# Fitting a minibinder to a DUF306 protein

A proline sits just past the end of a strand in the target, a DUF306 domain-containing protein from unclassified Acidobacteriota, offering a nonpolar ring beside polar loop residues.

Target sequence: MIERLGLLSMLLLAPLVAPARAADVTGTWRVTISRADGTITGKASLKQTGDKVTGWVGPSENDPIPVTGILKGNKLTLKTSPQPGRTVAFDKCDVTVNGDKMVGTIDSDKGKIEFVRSTP

Starting binder, 63 residues: ENYPFSSPRVERGYEEAKEGVREYRRRHGRPPSHREVLRLLLRILPPEEAREAFRVYRFWYRQ

This is the structural model for those sequences.
């Protein structure tokens, strides 16, 4: 009995080499935003579950602006949550994900945004 | 660890000012103006550092 279970376990071990990799945006990121009025840096922390992405962007983890988004292939769209009485740095960004970088635009091409993955 | 701020002191001053912003919101039911945020920062940091923190704040929170 144990030998038969051992054989089945070995066959099952042959397998699982395919975690999702090319578009896994979970992690922490350094953010650079360039607009007509200037360039600023910040941070982000994102969590991907399926094609949904949640998290925050902002100057620090103690000043988070919540974001939600959808990842389709290597294209990520993030939207900031409305802040009462406030307009925040961007409403939406669209980036192309390439490993440890995501590069794209904010607010229908009104600026540029770059994410570079942070090393813990 | 102080990214995007130039030093840990500026980062901590920014964080303290943000707690002041939250207290202001609780009391008044609205966020403080940019001028009121700068005043908070000037109570915490020397002028050059307060202005650095303020530039970060006003970029992330527009009027």
């Amino acid at each position: 009995m144990i030998e038969r279970l051992g054989l089945l376990s070995m066959l099952l071990l042959a397998p699982l080499v395919a975690p999702a990799r090319a578009a896994d945006v979970t992690g922490t990121w350094r953010v650079t935003i360039s607009r007509a009025d200037g360039t600023i840096t910040g941070k982000a922390s994102l969590k991907q579950t399926g094609d949904k992405v949640t998290g925050w962007v902002g100057p620090s983890e103690n000043d988070p602006i919540p974001v939600t988004g959808i990842l389709k292939g290597n294209k990520l769209t993030l939207k900031t949550s409305p802040q009462p009485g406030r307009t925040v740095a961007f409403d939406k960004c669209d980036v192309t994900v390439n490993g440890d970088k995501m590069v794209g635009t904010i607010d229908s091409d009104k600026g540029k945004i770059e994410f570079v993955r942070s090393t813990p | 660890e102080n990214y995007p701020f130039s030093s840990p002191r500026v980062e901590r001053g920014y964080e303290e000012a943000k707690e002041g912003v939250r207290e202001y919101r609780r009391r008044h039911g609205r966020p403080p103006s940019h001028r009121e945020v700068l005043r908070l920062l000037l109570r915490i940091l020397p002028p050059e550092e307060a202005r650095e923190a303020f530039r970060v704040y006003r970029f992330w929170y527009r009027q």

That proline is target P59, and the site also takes in target D63, nearby strands and a loop containing R86. The binder meets them with its first and third helices and several loops. All structures and binding outcomes here are computed predictions, and none comes from an experiment. Mutations are always in the binder, and each design is made from and compared with the current lead, the best design so far.

## 1. Y3→F/Y14→R

What happens when Y3→F/Y14→R replaces two tyrosines?

The design is predicted to bind much worse, with no reliable placement on the target. Binder Y3, in the opening loop, lies against target R30, T41, G42 and K43. Binder Y14, in helix 1, covers target P59 and hydrogen-bonds to D63. Phenylalanine keeps a ring while arginine does not, so position 14 is the likelier cause.

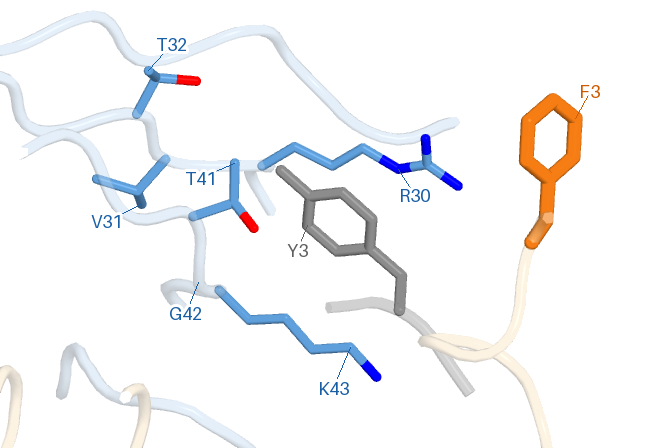
Y3→F laid onto the earlier pose, with the old side chain gray, the new one orange, and target residues including R30, T41 and K43 blue. Each close-up shows one of several predicted models, with close polar atoms joined by dashes; the discussion ignores those that don't recur across predictions.

## 2. E1→S/V56→M

How does E1→S/V56→M fare?

It is predicted to weaken binding greatly, and no dependable complex emerges. In the current lead, binder E1 only grazes target K43, whereas binder V56, in helix 3, rests on target P59. A longer methionine may crowd that spot, though neither mutation is tested alone.

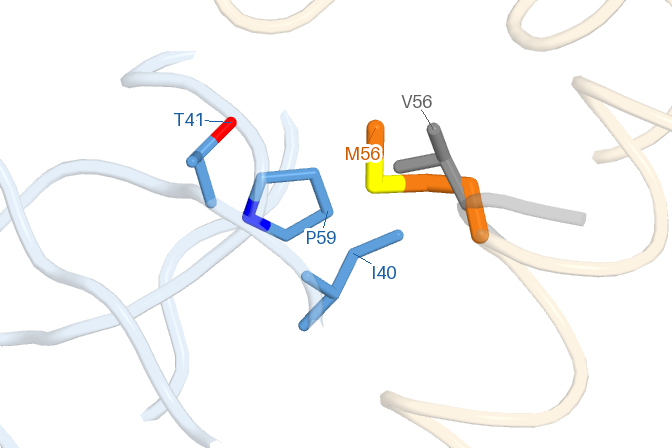
V56→M beside target I40, T41 and P59.

## 3. Y14→N/Y61→S

Can the small polar side chains of Y14→N/Y61→S stand in for tyrosines?

Predicted binding is far worse, and the pose becomes uncertain. Binder Y14 and Y61 each hydrogen-bond to target D63, and the latter, in the closing loop, also contacts target I65, R86 and V88. Asparagine and serine can form hydrogen bonds but probably lack the reach and packing surface.

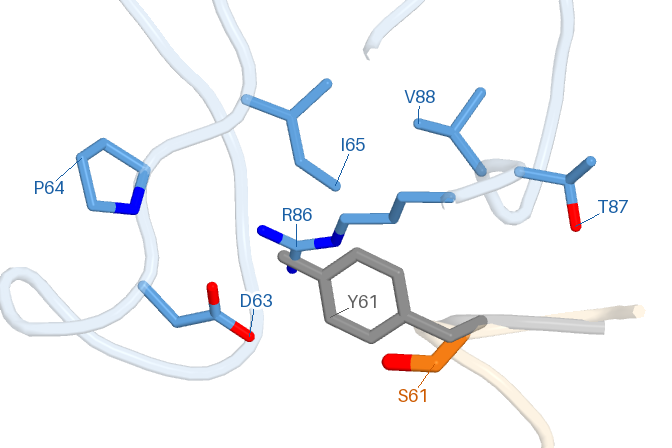
Y61→S among target D63, I65, R86 and V88.

## 4. E15→Q/Y57→I

What follows from E15→Q/Y57→I, in helices 1 and 3?

Binding is predicted to weaken sharply. Binder E15 hydrogen-bonds to target S60 and N62, while glutamine merely brushes N62 and D63. Isoleucine cannot make binder Y57's hydrogen bond to target R86, and binder P31 loses contact with that arginine too. Either set of losses could matter.

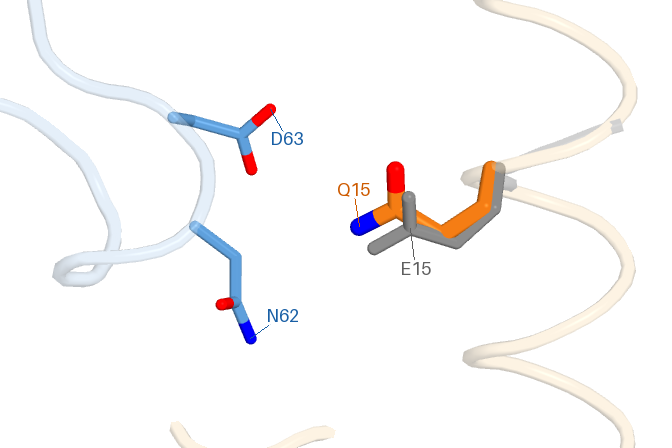
E15→Q near target N62 and D63, with the old binder laid onto the new pose.

## 5. K18→R/F59→D

Does K18→R/F59→D help or hurt?

It is predicted to strengthen binding and becomes the current lead. Binder R18, in helix 1, preserves the salt bridge to target D63. Binder D59, in helix 3, retains target I40 but gives up I33, R35 and A89, while binder W60 gains contact with target T41 and G42. The smaller neighbour may let the tryptophan settle differently, but neither mutation can be credited alone.

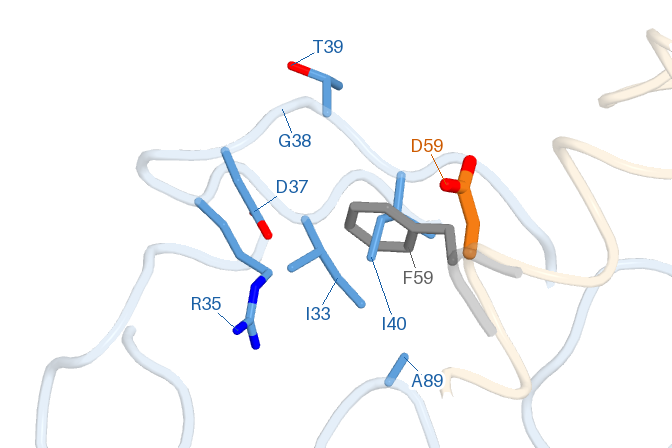
F59→D with target I33, R35, I40 and A89.

## 6. F5→L/Y14→L

Is leucine a substitute for the rings in F5→L/Y14→L?

This design is predicted to bind far worse and finds no convincing pose. Binder F5, in the opening loop, and Y14 both press against target P59. Aromatic faces pair well with proline, so hydrophobicity alone may be insufficient. Leucine also cannot hydrogen-bond to target D63 through its side chain.

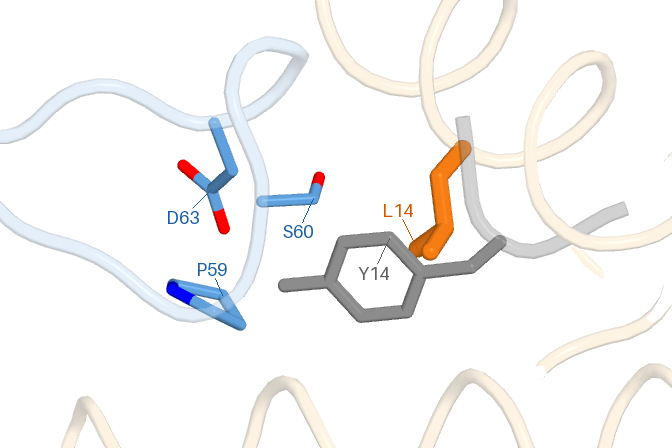
Y14→L beside target P59, S60 and D63.

## 7. E1→D/Y14→R

What does E1→D/Y14→R do?

Much weaker binding is predicted, without a trustworthy arrangement of the chains. In the current lead, binder E1 forms a salt bridge with target R30, and aspartate keeps that charge. The mutation shared with design 1 suggests that arginine cannot replace binder Y14, despite the nearby acidic target D63.

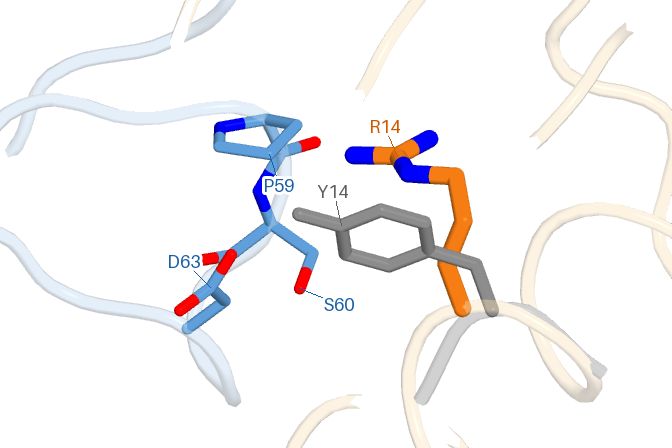
Y14→R laid onto the earlier pose, near target P59, S60 and D63.

## 8. Y3→G/R25→Y

What if Y3→G/R25→Y removes one tyrosine and adds another?

The design is predicted to bind better, and both mutations carry forward. Binder G3 gives up the tyrosine's packing on target R30, T41 and G42 and only skims K43. Binder Y25, in helix 1, hardly reaches target P84, much like the arginine before it. These contacts do not explain the gain.

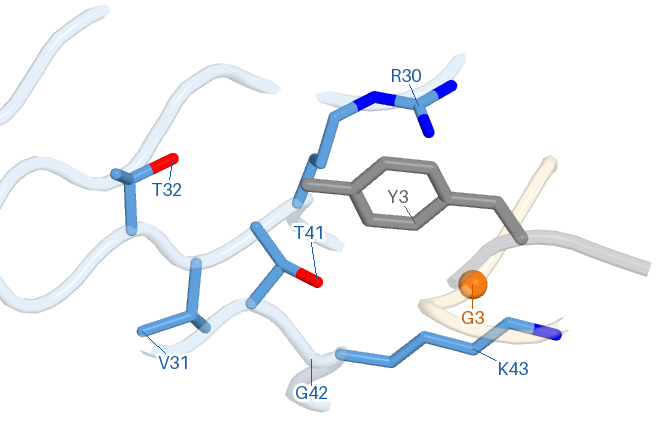
Y3→G against target R30, T41, G42 and K43.

## 9. P4→L/Y14→V

How does the binder respond to P4→L/Y14→V?

Its predicted binding drops steeply, leaving its position unresolved. Binder P4 sits against target T41 and P59, and leucine may loosen that loop. Valine offers neither binder Y14's ring for target P59 nor its hydroxyl for target D63.

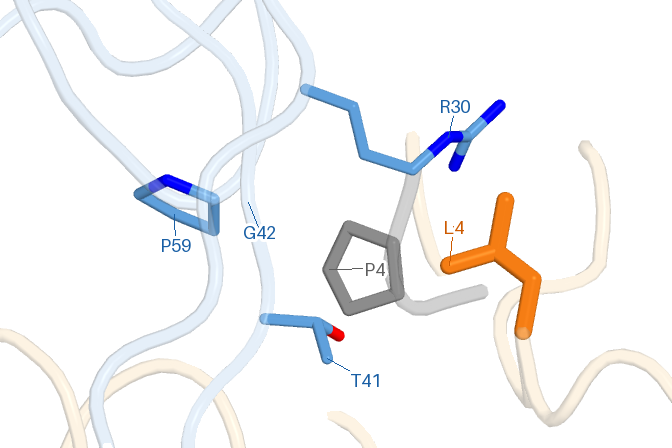
P4→L near target T41, G42 and P59.

## 10. E15→N/Y25→K

Where does E15→N/Y25→K leave the design?

It is predicted to bind worse. Binder N15 keeps the hydrogen bond to target S60 but loses the one to N62, while still touching it. Binder K25 lacks even the tyrosine's faint contact with target P84. Together with design 4, this suggests that an amide serves position 15 less well than a carboxylate.

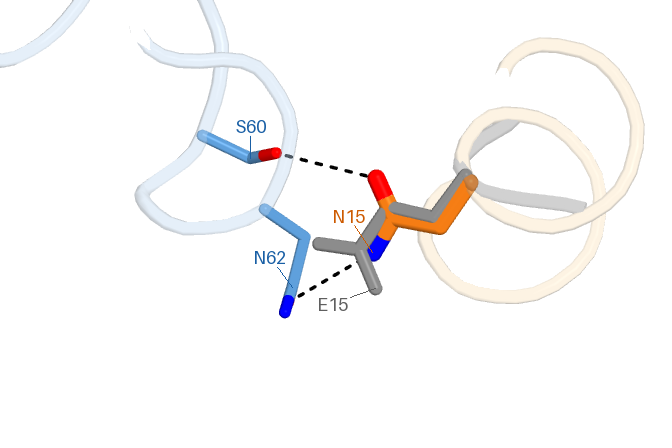
E15→N beside target S60 and N62.

## 11. G3→Y/Y61→F

What comes of restoring a tyrosine and removing a hydroxyl in G3→Y/Y61→F?

The pair is predicted to weaken binding greatly. Binder Y3 regains its contacts on the target strands. Binder F61 still touches target D63, I65 and R86 and trades V88 for P59, but cannot hydrogen-bond to D63. Since earlier leads carry Y3, the missing hydroxyl is the likelier cause.

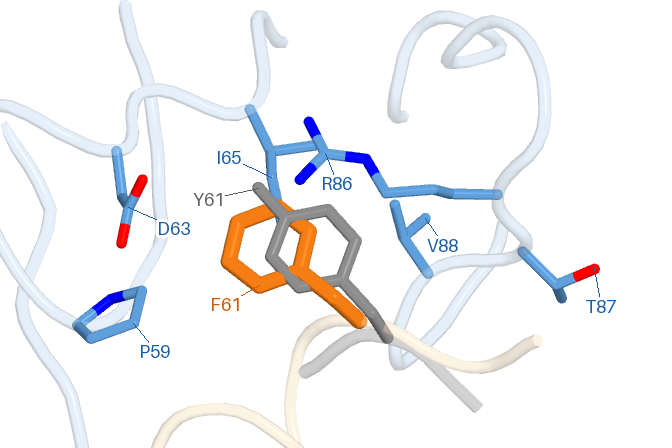
Y61→F among target P59, D63, I65 and R86.

## 12. P31→Q/W60→S

How much does P31→Q/W60→S change?

Predicted binding becomes far worse, with no credible docking. Binder W60, in helix 3, nestles among target I40, T41, G42, V57, G58, P59, I65 and A89 and hydrogen-bonds to the T41 backbone. Serine would probably leave that space unfilled. Binder P31's loop contact with target G85 and R86 may also suffer.

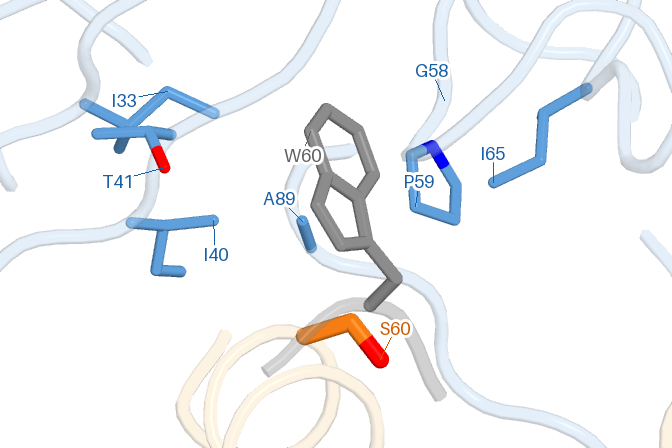
W60→S laid onto the earlier pose, among target I40, T41, P59, I65 and A89.

## 13. F5→L/Y14→W

Does a larger ring suit position 14 in F5→L/Y14→W?

The design is predicted to bind much worse. Binder W14 still lies against target P59 and D63, but without the tyrosine's hydrogen bond. Binder L5 loses hold of target P59, and binder E15 loses its bond to target S60. A ring at 14 apparently cannot offset these losses.

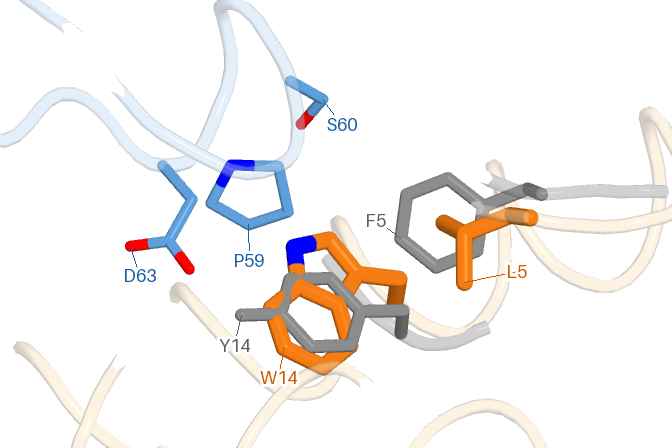
F5→L/Y14→W around target P59, S60 and D63.

## 14. F5→H/V21→I

What is the effect of F5→H/V21→I?

A large loss of binding is predicted. Binder H5 fails to keep phenylalanine's contact with target P59, while binder position 21, in helix 1, only grazes target R86 either way. Binder P4 and W60 also lose packing against target T41. The more polar histidine may unsettle this cluster.

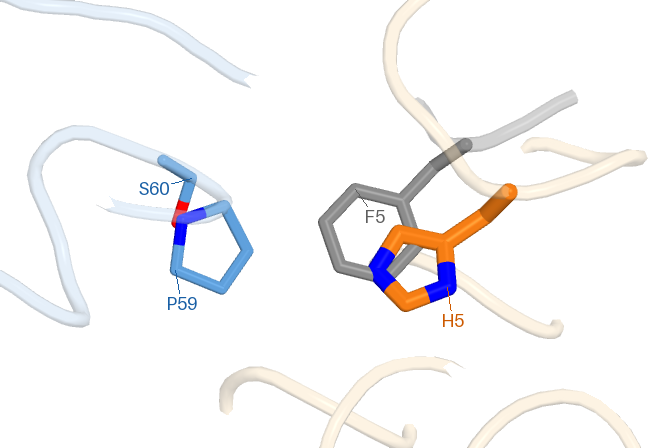
F5→H near target P59 and S60.

## 15. R18→Y/D59→E

Which way does R18→Y/D59→E move binding?

Predicted binding is about unchanged, so the current lead stays. Binder Y18 exchanges the salt bridge to target D63 for hydrogen bonds to target D63 and R86, and removes a positive charge near the latter. Binder E59 touches target I40 just as aspartate does. The gains and losses may cancel.

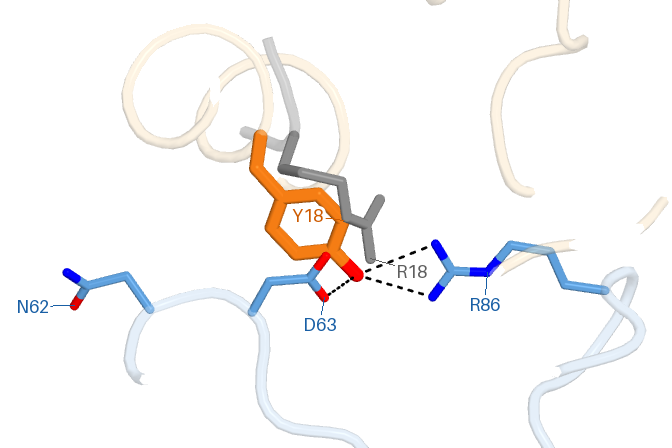
R18→Y with target N62, D63 and R86.

## 16. Y14→F/W60→P

How does Y14→F/W60→P compare?

It is predicted to bind far worse, and no reliable pose remains. Binder F14 lacks the hydroxyl that bonds to target D63. Proline removes binder W60's broad packing surface and may distort the backbone that hydrogen-bonds to target A89. The two effects cannot be separated here.

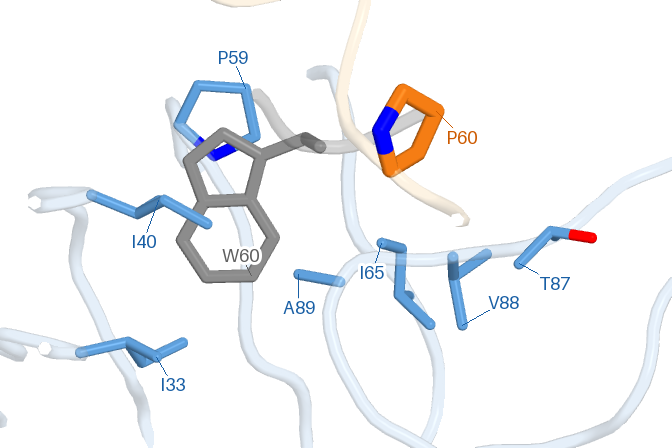
W60→P laid onto the earlier pose, near target I40, P59, I65 and A89.

## 17. E11→Y/D59→I

What happens when E11→Y/D59→I replaces two acids?

Binding is predicted to weaken substantially. Binder Y11, in helix 1, stays against target S60 and adds a hydrogen bond to target E61, and binder I59 touches target G38 as well as I40. However, binder P4 and F5 come off target P59, so the new contacts may cost more useful ones.

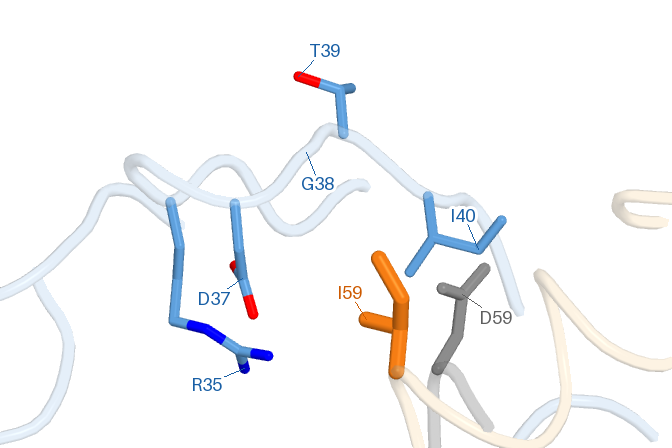
D59→I beside target R35, G38 and I40.

## 18. E15→D/R62→P

What results from E15→D/R62→P?

The pair is predicted to strengthen binding and becomes the current lead. Binder D15 keeps the hydrogen bonds to target S60 and N62. In the closing loop, binder P62 rests on target T87 and V88, giving up arginine's salt bridge to target D37 and backbone bond to T87. It also removes a like charge near target R35 and may stiffen the loop. Binder E11 gains a salt bridge to target K43, and binder Y25 engages target Q83 and P84, so the credit remains unassigned.

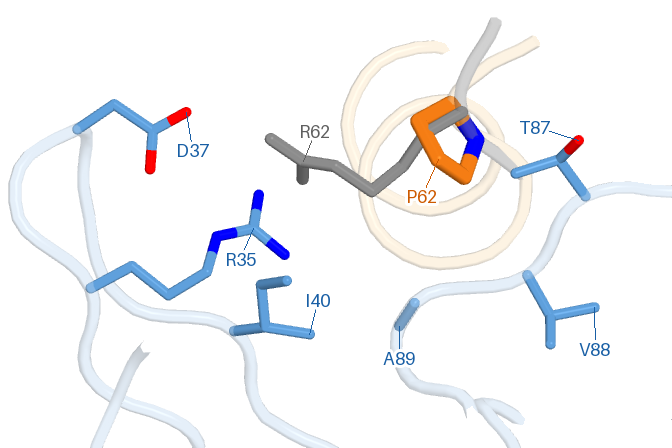
R62→P with target R35, D37, T87 and V88.

## What this target wants

Design 18 is the best overall and is predicted to bind far better than the start. It carries Y3→G/E15→D/K18→R/R25→Y/F59→D/R62→P.

Final sequence: ENGPFSSPRVERGYDEAREGVREYYRRHGRPPSHREVLRLLLRILPPEEAREAFRVYRDWYPQ

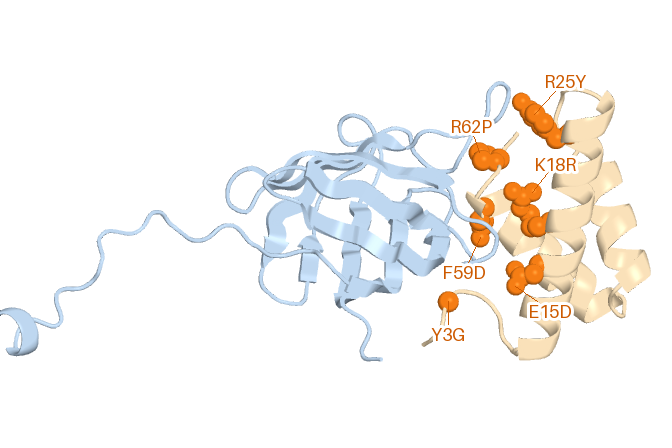
The final complex, with the target pale blue, the binder pale orange and side chains that differ from the start as orange spheres.

Because mutations come in pairs, preferences at single positions are inferences. The predictions favor an aromatic core on the binder: W60 between the target's strands and loops, F5 and Y14 against target P59, and the hydroxyls of binder Y14 and Y61 directed at target D63. Compact binder P4 and V56 complete the packing around the proline.

Around that core, they favor an acid at binder position 15 for target S60 and N62, arginine or tyrosine at 18 for target D63, and tyrosine at 57 for target R86. Binder position 59 accepts either acid, 62 accommodates proline, and 3 needs no large side chain.

The predictions argue against shrinking the core rings, removing those hydroxyls, or adding peripheral contacts at the expense of packing on target P59.